Biochemist: The target is ribonuclease HI from Deferribacterales: MNKKKIKIFTDGACSGNPGPAGIGFVIYDEDDNVIKECSEYLGEATNNIAEYTALIKALESIKDKKHYKLIIYSDSELLVKQIKGVYKVKNKNLKKLYDKVLELIQGVDFELIHIPREDNSYADKLAKKAIEDGYKSTTFK

The starting design is a 68-residue minibinder: SQELDDAIKPIVKSLFRQSRFREAERLYHLVSRLKPYSDIEFEFLELFDEVFFEKVENGEIHGAFSNQ

Predicted starting complex, target first:
């Protein structure tokens, strides 16, 4: 039995670290049609918080995740290694986000793949646009 | 060489100890371009997390994570 595959690209961006942060994600079907995308301002965060939050928000946006095979792409090698259990999550507050990811993928057929930043440009644009729009609402006329 | 990593690590720690976060961020950006996906890059990212959560505890930052 072959589950339908969906591809998920996530990125977190931060203007200063810590600093104003945003997330972006895009979800494609098997034919590379966009089925969903998101750009969301987080306020103050770190790059790691933004990366984890982008993944969490993308996973939360998918109804019936267990009916698909999720192919998840991230340019955060630290996040990928932490989720795969290769690298420890040292900060107890960041671990809350890590635990949320584990909860969301429980029983889900997924692959988590690290990609270079240049291969994640659209999600990066969405994350950076979120920061730009957030500045507009808080600092500009 | 590994000697470069050993030279950079004390500088990173010293910048954070001195609260020179803008300089630490500039050094982080240089490191991430020259040695992407390195243990030094991960150490920077973890230290920035520590700074953020300290500022949340001290009441200096009110962010989405601190309100959830």
């Amino acid at each position: 039995m072959n589950k339908k595959k969906i591809k998920i690209f996530t990125d977190g961006a931060c203007s200063g670290n810590p600093g104003p942060a945003g997330i972006g994600f895009v979800i494609y079907d098997e034919d590379d049609n966009v089925i969903k995308e998101c750009s969301e301002y987080l306020g103050e965060a770190t790059n790691n918080i933004a990366e984890y939050t982008a993944l969490i928000k993308a996973l939360e946006s998918i109804k019936d995740k267990k009916h698909y095979k999720l192919i998840i792409y991230s340019d955060s090698e630290l996040l990928v290694k932490q989720i795969k259990g290769v690298y420890k999550v040292k900060n107890k507050n960041l671990k809350k986000l890590y635990d949320k990811v584990l909860e969301l993928i429980q029983g889900v057929d997924f692959e988590l793949i690290h990609i270079p930043r240049e291969d994640n440009s659209y999600a990066d644009k969405l994350a950076k646009k979120a920061i730009e729009d957030g500045y507009k609402s808080t600092t500009f006329k | 060489s590994q000697e470069l990593d050993d030279a950079i690590k004390p500088i990173v720690k010293s910048l954070f100890r001195q609260s020179r976060f803008r300089e630490a961020e500039r050094l982080y950006h240089l490191v991430s371009r020259l040695k992407p996906y390195s243990d030094i890059e991960f150490e920077f990212l973890e230290l920035f997390d520590e700074v953020f959560f300290e500022k949340v505890e001290n009441g200096e930052i009110h962010g989405a994570f601190s309100n959830q």

Where do they meet?

Structural biologist: The binder's third helix lies across a surface that includes target Pro18, Thr46, Asn48, Ile49, Leu78 and Tyr87, with helix 2 and loops alongside. These structures and binding effects, however believable, are computed rather than measured. Each step mutates the best binder so far, the template.

Biochemist: What does Phe52Ile do, in helix 3?

Structural biologist: Phe52 rests against target Pro18, Glu44, Ala45, Thr46 and Ile49. The mutation is predicted to be very harmful. No reliable binding arrangement emerges, perhaps because a short, branched side chain cannot replace the broad ring.

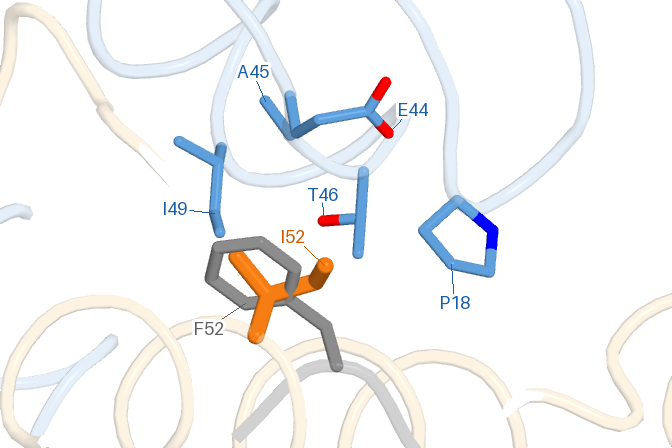
Phe52Ile beside target Pro18, Glu44, Ala45, Thr46 and Ile49, with the old side chain gray, the new orange and target residues blue. The close-ups each come from a single predicted structure, whose polar contacts are dashed; only those that persist from model to model count as bonds in the text.

Biochemist: And Ser32Asp, in helix 2?

Structural biologist: Ser32 has no consistent target contact. Aspartate is predicted to weaken binding. The binder's placement becomes uncertain, and the contacts don't explain why.

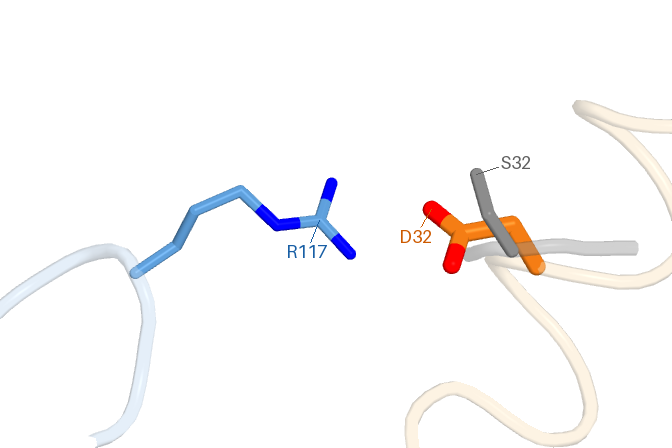
Ser32Asp overlaid on the template's pose, near target Arg117.

Biochemist: What about Phe16Leu, in helix 1?

Structural biologist: Phe16 also lacks a regular target partner. Leucine is predicted to be helpful and enters the template. It only grazes target Asn17, but binder Glu25 gains packing against Asn17, and binder Asp39 and Glu46 against target Tyr87, suggesting an indirect benefit.

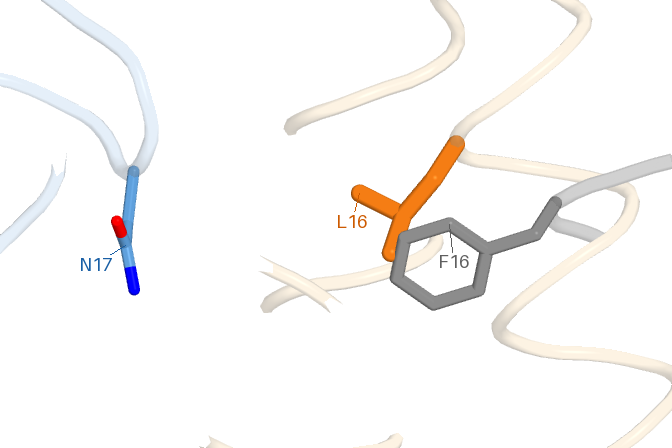
Phe16Leu near target Asn17, with the old binder overlaid on the new pose.

Biochemist: How does Phe52Asn fare?

Structural biologist: It removes the ring from the target's Pro18 and Ile49 patch, and is strongly disfavored by the calculation. The model finds no convincing complex; a small polar amide probably covers that surface poorly.

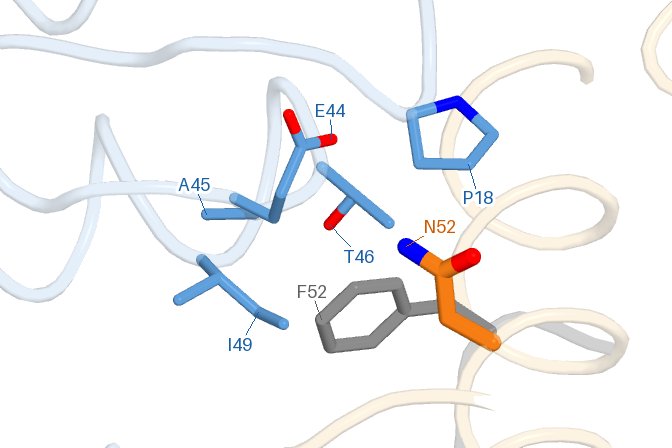
Phe52Asn overlaid on the template's pose, near target Pro18, Ala45 and Ile49.

Biochemist: And Glu50His, in helix 3?

Structural biologist: Glu50 just brushes target Asn91. The mutation is predicted to be harmless, but brings no gain and isn't kept. Histidine makes the same marginal contact.

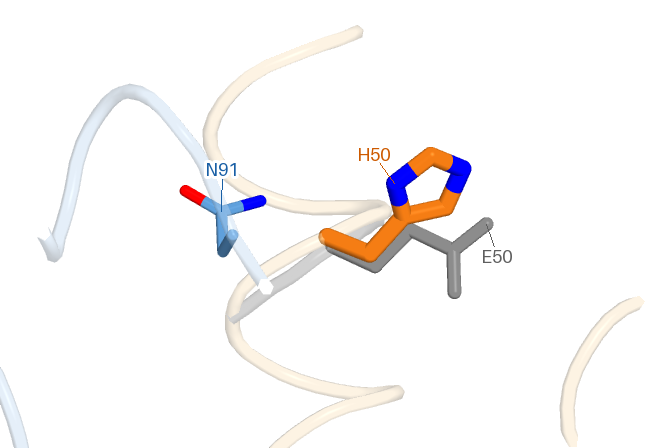
Glu50His beside target Asn91.

Biochemist: What about Glu46Leu, one turn earlier?

Structural biologist: Glu46 lies against target Tyr87 and hydrogen-bonds to it. Leucine is predicted to strengthen binding and is carried forward. It touches both Tyr87 and target Leu78, whose nonpolar surfaces probably suit it better than a carboxylate. Meanwhile, binder Leu45 leaves Leu78, and binder Asp49 gains packing against target Thr46.

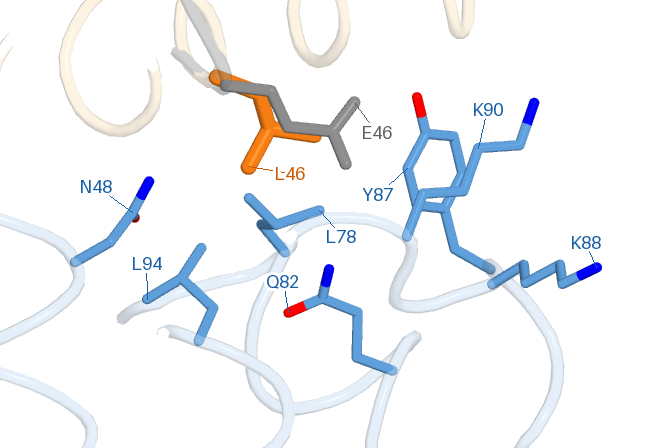
Glu46Leu among target Leu78, Tyr87 and Lys90.

Biochemist: And the charge reversal Glu41Arg?

Structural biologist: Glu41, in helix 3, has no lasting target contact. Predicted binding is about unchanged, so the template stays. Arginine forms a salt bridge with target Glu77, perhaps offset by the cost of shedding water and ordering a flexible side chain.

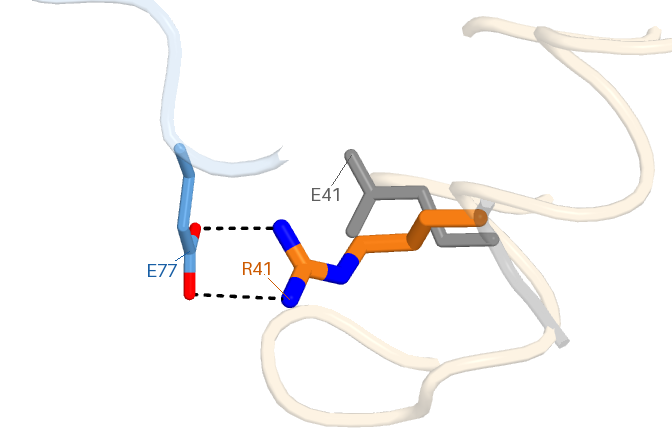
Glu41Arg beside target Glu77.

Biochemist: What happens with Leu45Gln?

Structural biologist: Leu45, in helix 3, now leans on target Asn48. The variant is less likely to bind, by the model. Glutamine touches target Leu78, and the binder's tail gains contacts, but binder Glu25 loses its hydrogen bond to target Asn17, and binder Asp49 its packing against target Thr46. The polar replacement may shift how the helices sit.

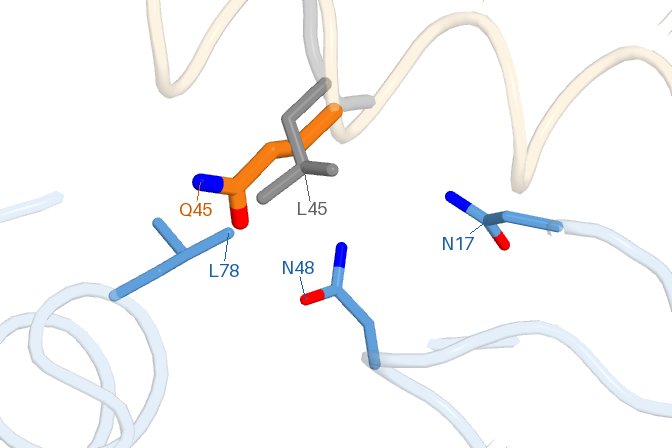
Leu45Gln among target Asn17, Asn48 and Leu78.

Biochemist: And Phe44Leu, next door?

Structural biologist: Phe44 makes no persistent target contact. Leucine is favored by the calculation and joins the template. It doesn't engage the target either, and binder Asp39 loses contact with target Tyr87, so the contacts leave this gain unexplained.

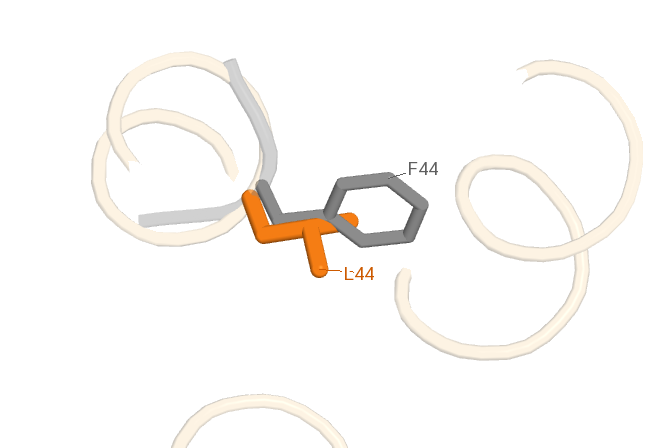
Phe44Leu, with no target residue close enough to draw.

Biochemist: What does Tyr37His do?

Structural biologist: Tyr37 reaches from a loop to target Glu77. The swap is predicted to be harmless, and the template stands. Histidine keeps that contact and adds a hydrogen bond, but binder Glu41 now sits near Glu77, where repulsion may cancel the benefit.

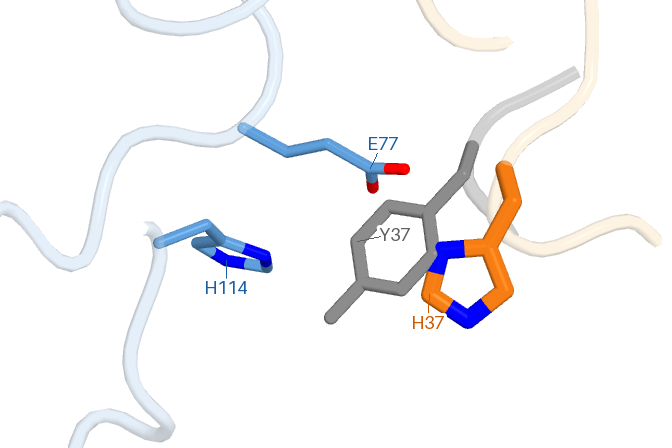
Tyr37His near target Glu77 and His114.

Biochemist: How about Leu45Pro?

Structural biologist: This replaces the leucine against target Asn48, and is predicted to weaken binding greatly. Proline holds no target contact, binder Tyr37 leaves target Glu77, and binder Phe65 leaves target Leu42 and Glu44. Lacking a backbone amide hydrogen, proline probably distorts helix 3.

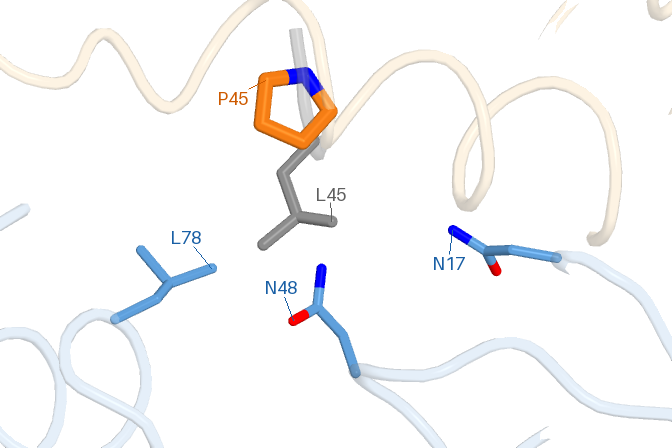
Leu45Pro among target Asn17, Asn48 and Leu78.

Biochemist: And Asn67Met, in the tail?

Structural biologist: Asn67 skims target Leu97. The calculation is essentially indifferent, so asparagine stays. Methionine settles against target Ile56 and Leu97, but contacts from a possibly mobile chain end may add little.

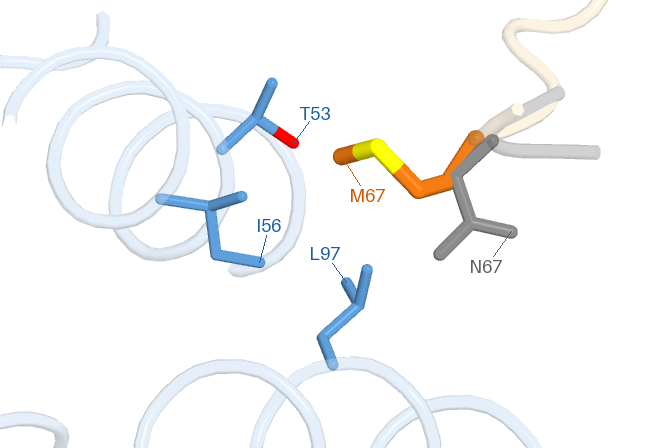
Asn67Met near target Thr53, Ile56 and Leu97.

Biochemist: What about Ser14Glu, in helix 1?

Structural biologist: Ser14 sits away from the target. Glutamate is predicted to be harmless but isn't adopted. It finds no target partner either, which probably explains the tolerance.

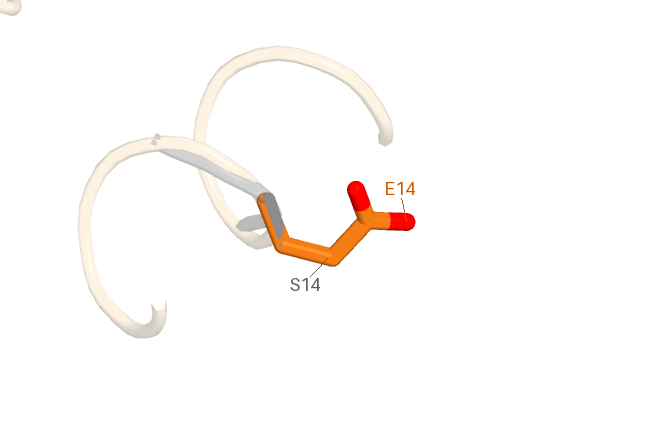
Ser14Glu, with no target residue close enough to draw.

Biochemist: And Gly63Ala, in the tail?

Structural biologist: Gly63 shares a backbone hydrogen bond with target Glu44. The variant is about as likely to bind, by the model, and glycine stays. Alanine scarcely reaches Glu44, and binder Phe65 loses contact with target Leu42, Glu44 and Thr53. These tail contacts may therefore be dispensable.

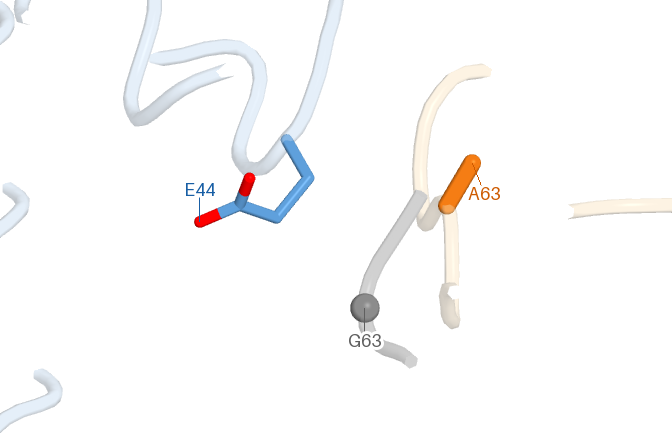
Gly63Ala beside target Glu44.

Biochemist: What does Glu25Phe do, in helix 2?

Structural biologist: Glu25 touches target Gly16 and Asn17, hydrogen-bonding to the latter's backbone. The mutation is predicted to be harmful. Phenylalanine still meets Asn17 but cannot make that bond, a likely cause. The binder's tail also loses its backbone bonds to target Glu44.

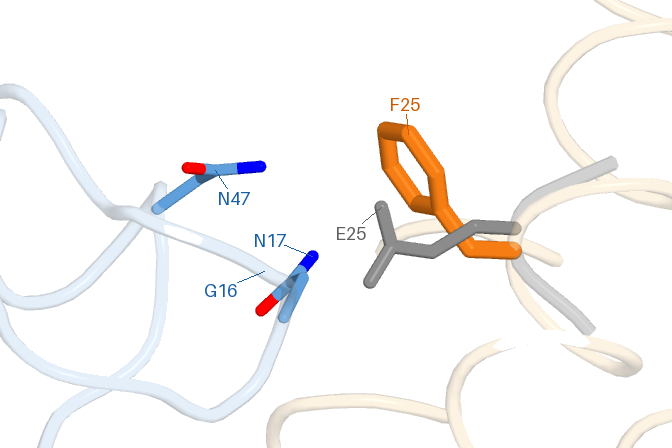
Glu25Phe near target Gly16, Asn17 and Asn47.

Biochemist: And Asp49Leu, in helix 3?

Structural biologist: Asp49 nestles against target Thr46 and Asn48, hydrogen-bonding to both. Leucine is heavily disfavored by the calculation. The binder cannot be placed reliably, presumably because a hydrocarbon leaves those polar partners unsatisfied.

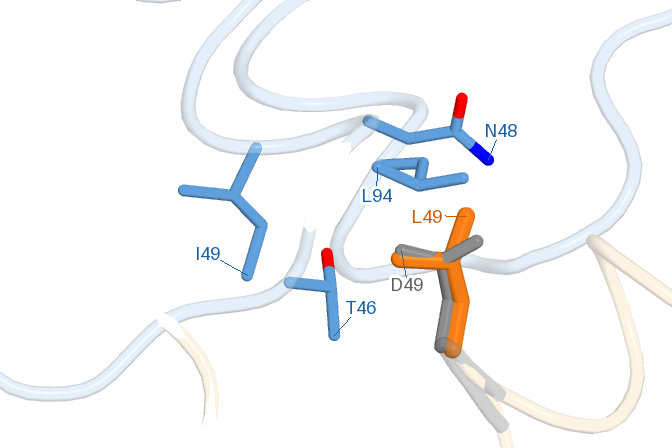
Asp49Leu overlaid on the template's pose, near target Thr46 and Asn48.

Biochemist: What about Asp49Ser?

Structural biologist: The same two hydrogen bonds are at stake, and this step is predicted to be very harmful too. Serine bonds to target Thr46 alone, while binder Leu45 slips from target Asn48 to Leu78. Polarity seems insufficient without aspartate's reach and two oxygens.

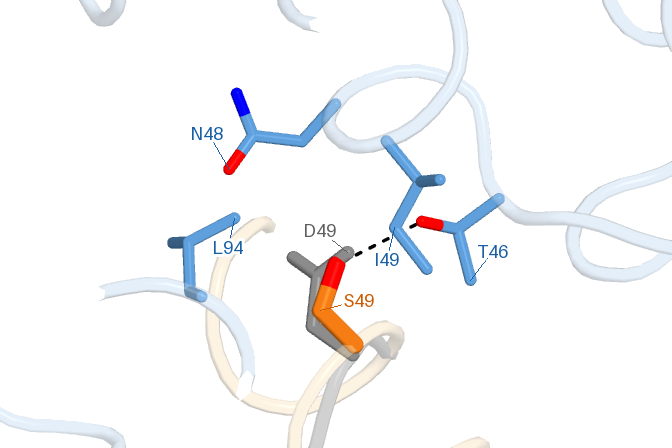
Asp49Ser near target Thr46 and Asn48.

Biochemist: How does Leu46Arg fare?

Structural biologist: In this template, Leu46 rests on target Leu78. Arginine is predicted to weaken binding sharply. It hydrogen-bonds to the backbone of target Lys88, but abandons Leu78 and lies against target Lys90. Lost nonpolar packing and neighboring positive charges probably outweigh the new bond.

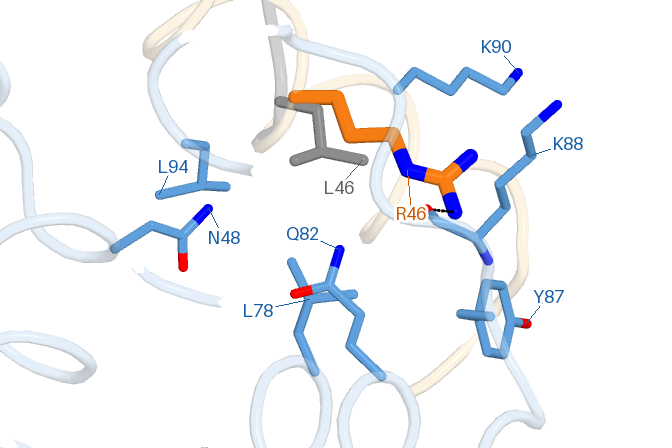
Leu46Arg among target Leu78, Lys88 and Lys90.

Biochemist: And Phe52Met?

Structural biologist: Phe52 still spans target Pro18, Glu44, Ala45, Thr46 and Ile49. The variant is far less likely to bind, by the model. Methionine keeps Pro18, Ala45 and Thr46 but misses Glu44 and Ile49, suggesting that the ring's shape matters beyond its hydrophobicity.

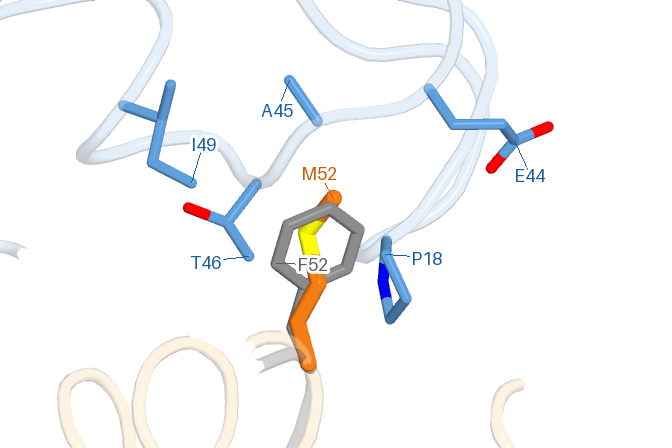
Phe52Met beside target Pro18, Glu44, Ala45, Thr46 and Ile49.

Biochemist: Which design comes out best?

Structural biologist: The template carrying Phe16Leu, Phe44Leu and Glu46Leu. It has a confidently modelled interface and is predicted to be far more likely to bind than the start.

Its sequence is: SQELDDAIKPIVKSLLRQSRFREAERLYHLVSRLKPYSDIEFELLLLFDEVFFEKVENGEIHGAFSNQ

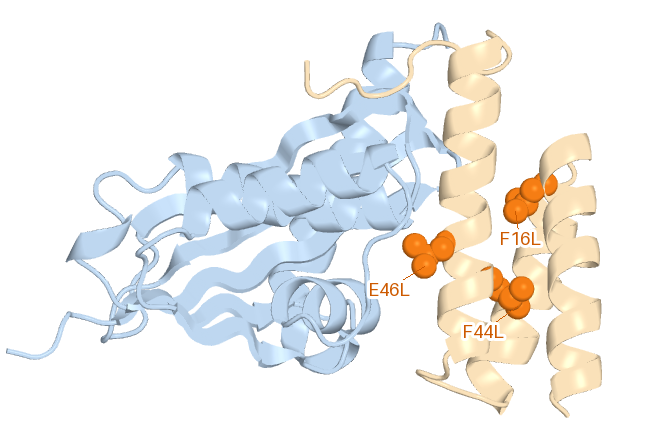
The final complex, with the target pale blue, the binder pale orange and the side chains from Phe16Leu, Phe44Leu and Glu46Leu as orange spheres.

Biochemist: So what does this target want from a binder?

Structural biologist: The predictions favor an interface built on helix 3. They prefer phenylalanine at binder position 52, covering target Pro18 and Ile49; aspartate at 49, bridging target Thr46 and Asn48; and leucines at 45 and 46, against target Asn48 and Leu78 respectively. From helix 2, they favor a hydrogen-bond acceptor, Glu25, facing the backbone of target Asn17. Binder Phe42 and Phe53 also line the interface, though no mutation tests them. Leucine is preferred to phenylalanine at 16 and 44, apparently for indirect reasons.

They disfavor losing the ring at 52, shortening 49 or making it nonpolar, glutamine or proline at 45, charge at 46, phenylalanine at 25 and aspartate at 32. Extra peripheral contacts from binder positions 37, 41 and 67 bring no clear predicted gain.